The target is a nucleotide modification associated domain-containing protein.

Target sequence: MDTKAGHPEFYKLLERMGEIHSSKNRDYNPGNDPLANFRMSESMGIPAWKGCLVRMGDKFSRLCSFAKKEKYEVRDESVEDTLIDLAVYSLLCVILYREQLK

Starting binder sequence: NKEKLKKIIKEKAKEVLKHIKLDDDKREFLYIRLKLTLFYAANGVEIDDDYEYYADDNTVLVFYKDEDELEIDVISGGKVSKFKFDIEELRKLN

Backbone model:
Amino acid sequence: MDTKAGHPEFYKLLERMGEIHSSKNRDYNPGNDPLANFRMSESMGIPAWKGCLVRMGDKFSRLCSFAKKEKYEVRDESVEDTLIDLAVYSLLCVILYREQLK
Amino acid sequence: NKEKLKKIIKEKAKEVLKHIKLDDDKREFLYIRLKLTLFYAANGVEIDDDYEYYADDNTVLVFYKDEDELEIDVISGGKVSKFKFDIEELRKLN
Repeated sequence: MDTKAGHPEFYKLLERMGEIHSSKNRDYNPGNDPLANFRMSESMGIPAWKGCLVRMGDKFSRLCSFAKKEKYEVRDESVEDTLIDLAVYSLLCVILYREQLK
Repeated sequence: NKEKLKKIIKEKAKEVLKHIKLDDDKREFLYIRLKLTLFYAANGVEIDDDYEYYADDNTVLVFYKDEDELEIDVISGGKVSKFKFDIEELRKLN
């Protein structure tokens, strides 16, 4: 395997994101469509990728609310989970956006 | 009945928007956000709560959720307008 430039933790996080997506689809979306919850917006006449953007915006707003705190507890696991969820949603949004172009 | 649910969600989202002054582009995106938040809630999809959404420099929306109620507080120009939605009632329309 060729050596990849950049921060080594970045690539470890990519692997973790893959594991999270895989795990959530076993438990949350057991059917044949791993993006079913994002496609639900289509029932309201809204393209799935735009529905995904709304959900990403919710995650971002949550992070902004946390960032306004004056005091931090010892490691807040919720912040890291929210950041990773946002990153995963962004990748899924790329998939949904590409489907819109077909 | 999903058509009735969609109509009610659109009406409720518009009611919130009556209390908000925004540029047309921001207003349209907020309308989409409000409709989808209510629709996801009605369909049992997990939605985030206890957060602030800054629509612009002068307008913020605060989302609160407990078991079966979603509350959206619109804070604009020093005024607060509170909107409460019974999630169970919306689910029954679905």

All structures and outcomes here are computed predictions of the interface, untested by experiment.

## Mutant 1

Leu36Phe, Tyr40Lys and Glu52Leu together score far below the starting binder, the first parent. In its second helix, Leu36 nestles among target Ser41, Met44, Ile46 and Val54, while Tyr40 lies against target Met40 and Arg55. Glu52, on the first strand, hydrogen-bonds through its backbone to target Ser65. The mutant cannot be placed reliably, so its contacts are unknown.

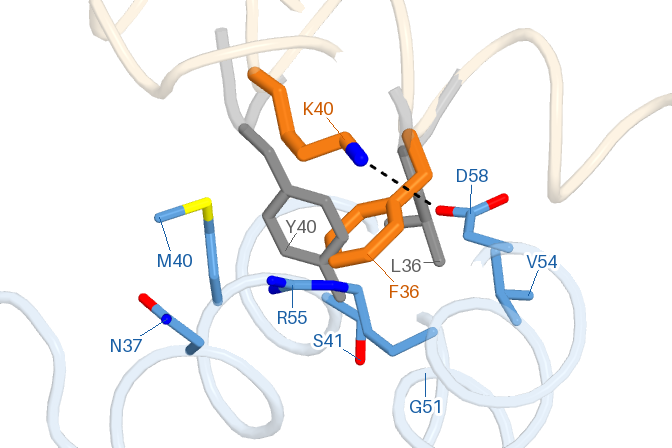
Leu36Phe and Tyr40Lys near target Met40, Val54 and Arg55, with old side chains gray, new ones orange and target residues blue. These views use one predicted model apiece and draw its polar contacts as dashes; the discussion ignores those that don't recur across predictions.

## Mutant 2

Lys6Arg with Asp48Glu gives a predicted gain and becomes the parent. In the binder's loop, Asp48 pairs with target Lys59 but sits near the like charge of Asp58. The longer glutamate keeps that salt bridge and adds one to target Arg62, a plausible benefit, though the two mutations are not separated. Arg6, in the first helix, preserves a hydrogen bond to the backbone of target Ser43.

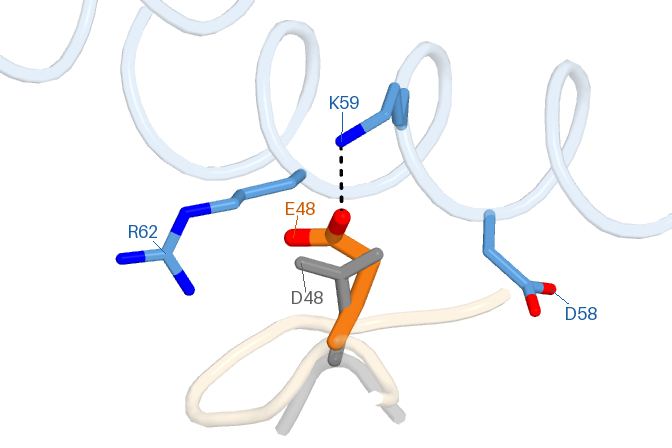
Asp48Glu beside target Asp58, Lys59 and Arg62.

## Mutant 3

Arg6Ile with Glu48Ala scores below the parent. Isoleucine still touches target Met44 but cannot hydrogen-bond to Ser43, and alanine gives up both salt bridges. Binder Asp49 also loses its salt bridge to target Arg62. These losses apparently outweigh new hydrogen bonds from the strand.

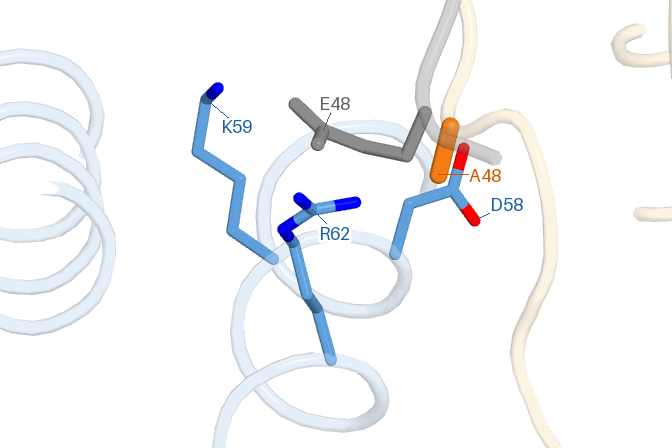
Glu48Ala with target Asp58, Lys59 and Arg62.

## Mutant 4

Thr37Asp, in the second helix, brings a predicted loss. Threonine only grazes target Asp58, whereas aspartate forms a salt bridge with Arg55. However, binder Glu46 loses its backbone hydrogen bond to that arginine, and binder Leu36 leaves target Met44. A new charge pair can evidently cost more than it returns.

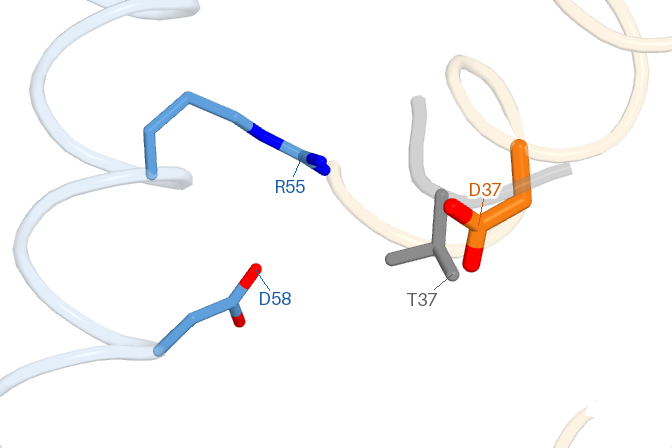
Thr37Asp near target Arg55 and Asp58.

## Mutant 5

Glu52Arg with Tyr54His scores level with the parent, which is retained. The bond from binder position 52 to target Ser65 uses the backbone and survives the charge reversal. Histidine keeps tyrosine's hydrogen bond to target Lys68, though not its packing.

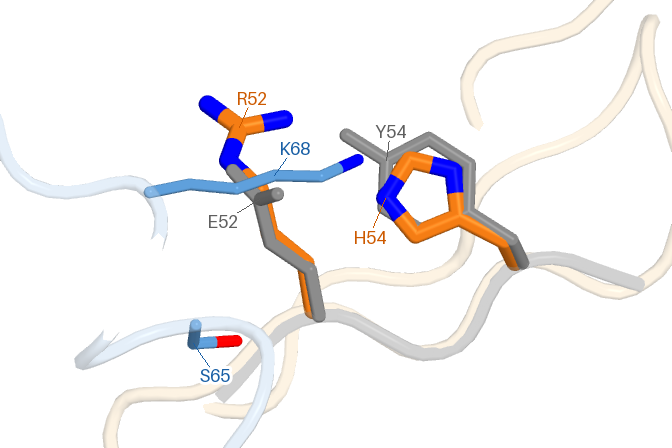
Glu52Arg and Tyr54His beside target Ser65 and Lys68.

## Mutant 6

Phe39Gln leaves the prediction essentially unchanged and is not kept. In the second helix, phenylalanine covers target Met40, Ser43 and Met44. Glutamine still touches both methionines and hydrogen-bonds to Ser43 and the Met40 backbone, perhaps compensating for the missing ring.

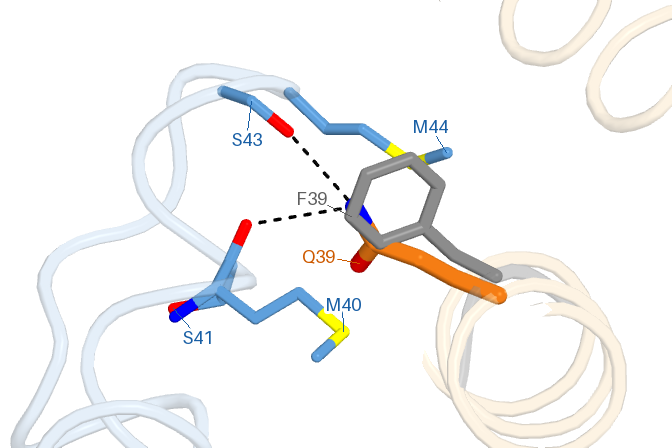
Phe39Gln against target Met40, Ser43 and Met44.

## Mutant 7

Shortening a loop residue with Glu46Asp produces a predicted loss. The backbone hydrogen bond to target Arg55 disappears, as do the salt bridge from binder Asp49 to target Arg62 and the packing of binder Tyr40 on target Met40. Since the charge is unchanged, a shift of the loop is a likely cause.

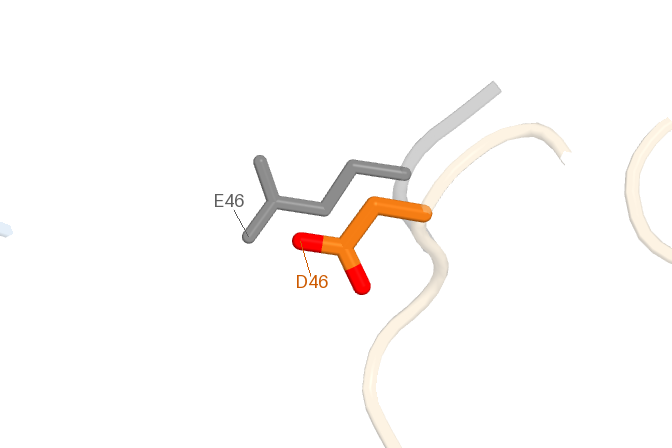
Glu46Asp, with no target residue near enough to be drawn.

## Mutant 8

Leu36Gln, Glu48Leu and Tyr51Phe score below the parent, with no dependable bound structure. The mutations put a polar amide at a largely hydrophobic site, remove the acid that pairs with target Lys59 and Arg62, and take the hydroxyl from a ring resting on target Ser61 and Arg62. Their effects cannot be separated.

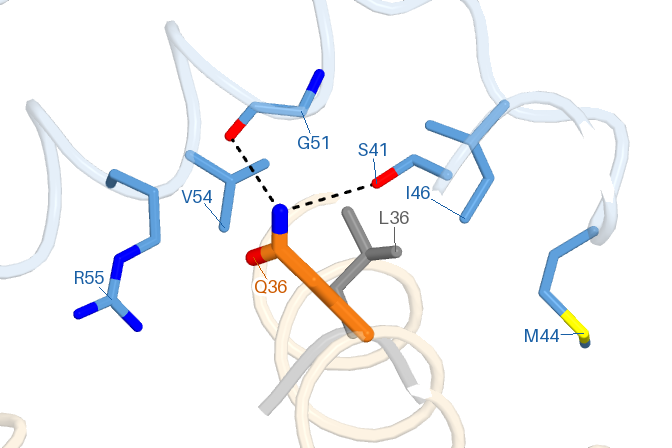
Leu36Gln among target Ser41, Met44, Ile46 and Val54.

## Mutant 9

Tyr40Leu with Asp49Asn makes no appreciable predicted difference, so the parent stays. Leucine packs against target Met40 and Arg55 as tyrosine does, suggesting that a ring is optional. Asparagine loses both the salt bridge and the backbone hydrogen bond to target Arg62, and the contacts do not explain why this is tolerated.

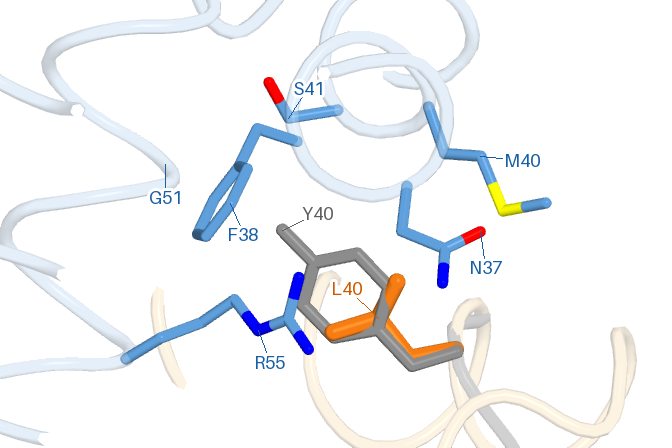
Tyr40Leu near target Met40 and Arg55.

## Mutant 10

Leu36Lys alone causes a large predicted loss, and no reliable complex emerges. Leucine fits against target Met44, Ile46 and Val54. Lysine would probably have to bury its charge among these nonpolar side chains, close to the positive Arg55.

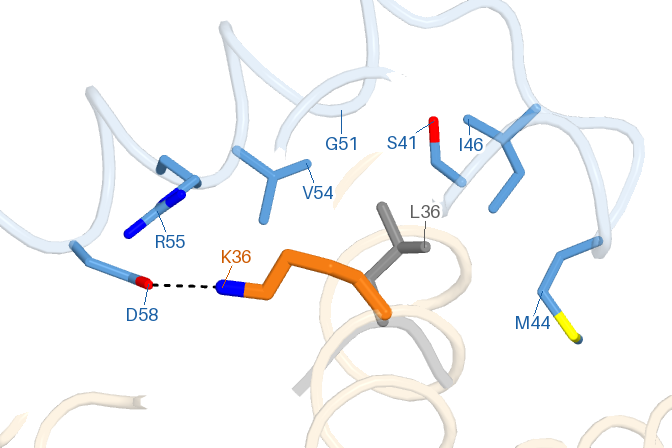
Leu36Lys amid target Met44, Ile46, Val54 and Arg55.

## Mutant 11

Arg33Lys scores above the parent and replaces it. Both side chains extend from the second helix to pack on target Val54 and form a salt bridge with Asp58. Binder Ile9 newly touches target Met44, but it also does so in mutants that bring no gain, so the contacts leave this result unexplained.

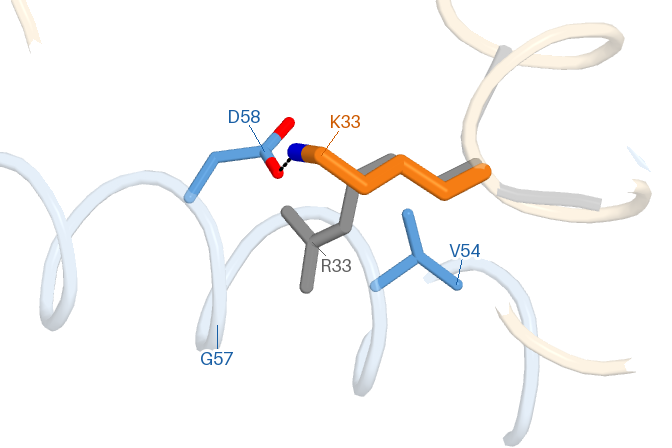
Arg33Lys beside target Val54 and Asp58.

## Mutant 12

With Leu36Val and Glu48Arg, the score falls far below the parent's, and the binder's placement is uncertain. Valine may be too short to fill leucine's site, while arginine would face the like charges of target Lys59 and Arg62. Either could be responsible.

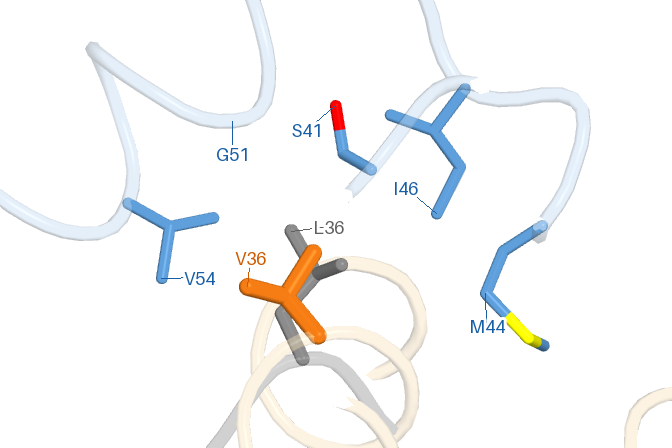
Leu36Val among target Met44, Ile46 and Val54.

## Mutant 13

Tyr40Lys, Asp50Glu and Glu52Leu bring a large predicted loss, without a trustworthy pose. Binder Asp50 hardly contacts the target, while Glu52 pairs with target Lys68. Mutant 1 shares the other two mutations and fares similarly. Because position 52 tolerates arginine in mutant 5, lysine beside target Arg55 is the stronger suspect, although it is never tested alone.

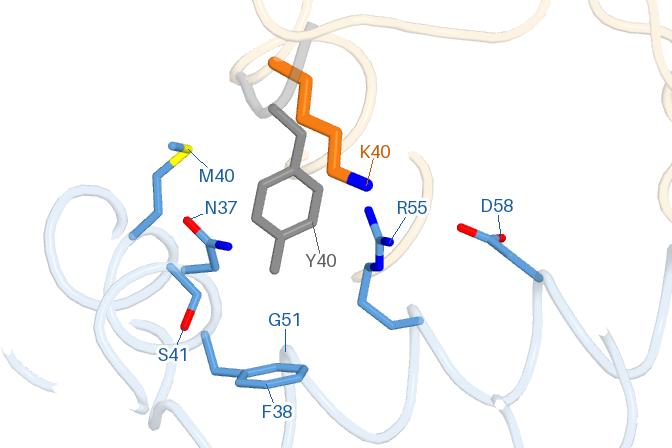
Tyr40Lys near target Met40 and Arg55.

## Mutant 14

Phe39Lys with Glu48Pro scores far below the parent. Lysine retains contact with target Met40 and Met44 but loses Ser43. Proline forms neither of glutamate's salt bridges and may distort the loop, since binder Asp49 and Tyr51 also lose interactions with target Arg62.

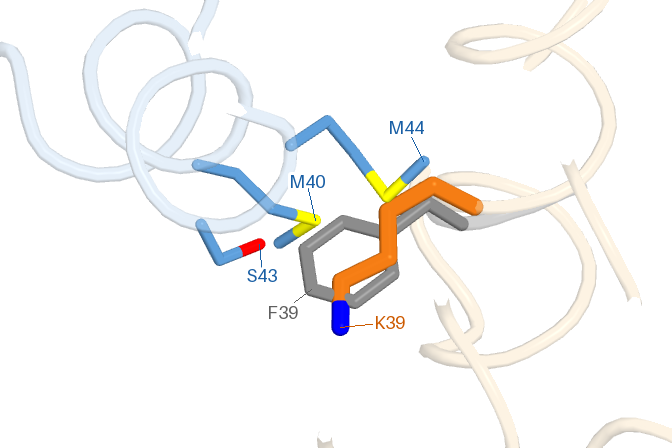
Phe39Lys against target Met40, Ser43 and Met44.

## Mutant 15

A predicted loss follows Glu52Asp. Aspartate preserves both the backbone hydrogen bond to target Ser65 and the salt bridge to Lys68, so local contacts offer no explanation. Its weaker preference for strands may matter, and farther away binder Tyr40 loses contact with target Met40.

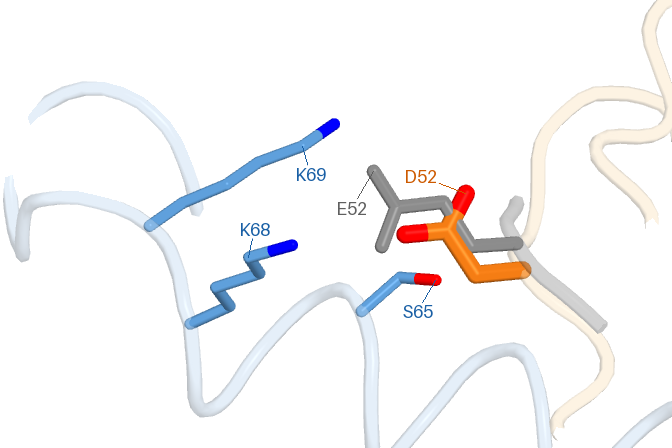
Glu52Asp beside target Ser65 and Lys68.

## Mutant 16

Phe29Ile, Ile32Trp and Phe39Tyr, all in the second helix, yield a predicted gain and are carried forward. Position 29 lets go of target Val54, but Trp32 spans target Ile46, Lys50 and Val54, where isoleucine reaches only Ile46. Tyr39 keeps the ring's packing and adds a hydrogen bond to target Ser43. Binder Lys35 and Tyr40 gain hydrogen bonds to the target backbone, while Arg6 loses one. Broader packing and added polar contacts probably both help, but no single mutation can be credited.

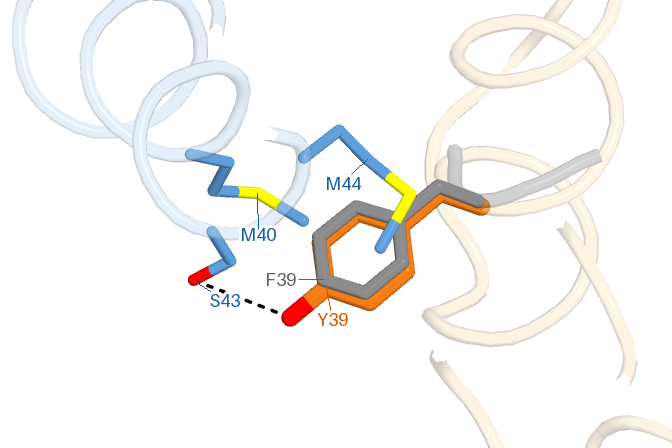
Phe39Tyr against target Met40, Ser43 and Met44.

## Mutant 17

Lys2Ile scores on a par with the parent and is set aside. Neither side chain at this first-helix position makes lasting contact with the target. Binder Arg6 merely trades packing on target Ser43 for a hydrogen bond to its backbone.

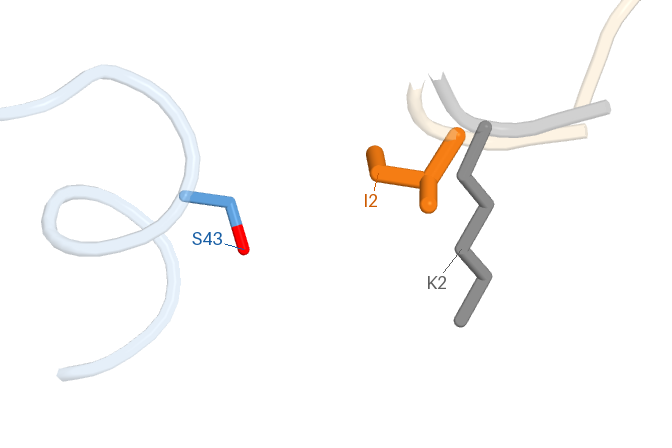
Lys2Ile near target Ser43.

## Mutant 18

Lys2Ile with Glu3Lys gives neither a predicted gain nor a loss, and the parent stands. Ile2 only brushes target Ser43, and position 3 stays clear of the target with either charge, suggesting that this end of the helix contributes little.

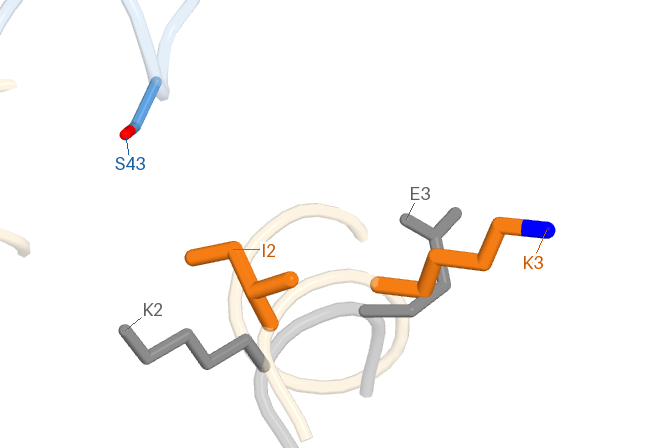
Lys2Ile and Glu3Lys near target Ser43.

## What the predictions favor

The best design is mutant 16, which carries Lys6Arg, Phe29Ile, Ile32Trp, Arg33Lys, Phe39Tyr and Asp48Glu. It scores far above the starting binder, and its interface is modelled with confidence.

Final binder sequence: NKEKLRKIIKEKAKEVLKHIKLDDDKREILYWKLKLTLYYAANGVEIEDDYEYYADDNTVLVFYKDEDELEIDVISGGKVSKFKFDIEELRKLN

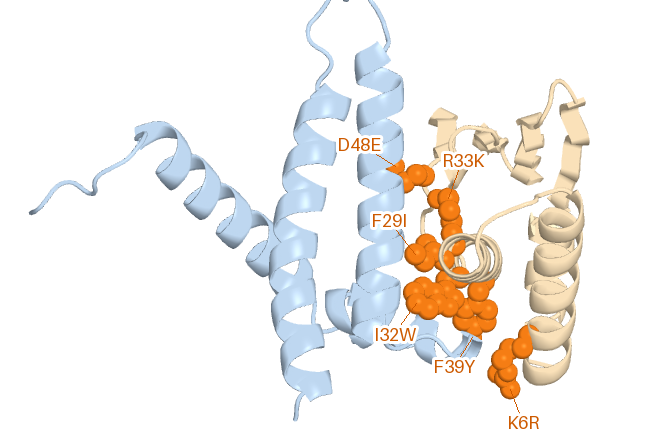
The final complex, with the target pale blue, the binder pale orange and side chains that differ from the start as orange spheres.

Against the target's hydrophobic patch of Met40, Met44, Ile46 and Val54, the predictions favor leucine at binder position 36, flanked by tryptophan at 32 and tyrosine at 39. Every mutant that replaces Leu36 scores lower, although only lysine is tested alone. Position 39 also accepts phenylalanine or glutamine, and position 40 suits an uncharged packing residue, tyrosine or leucine.

On the target's charged surface, the predictions favor complementary side chains: lysine at binder position 33 for Asp58, and glutamate at 48 to reach both Lys59 and Arg62. Glutamate is also preferred to aspartate at binder positions 46 and 52, whose backbones hydrogen-bond to target Arg55 and Ser65.

The changes to avoid are lysine at binder position 36 and aspartate at 37, and probably also lysine at 40 and removal of the acid at 48.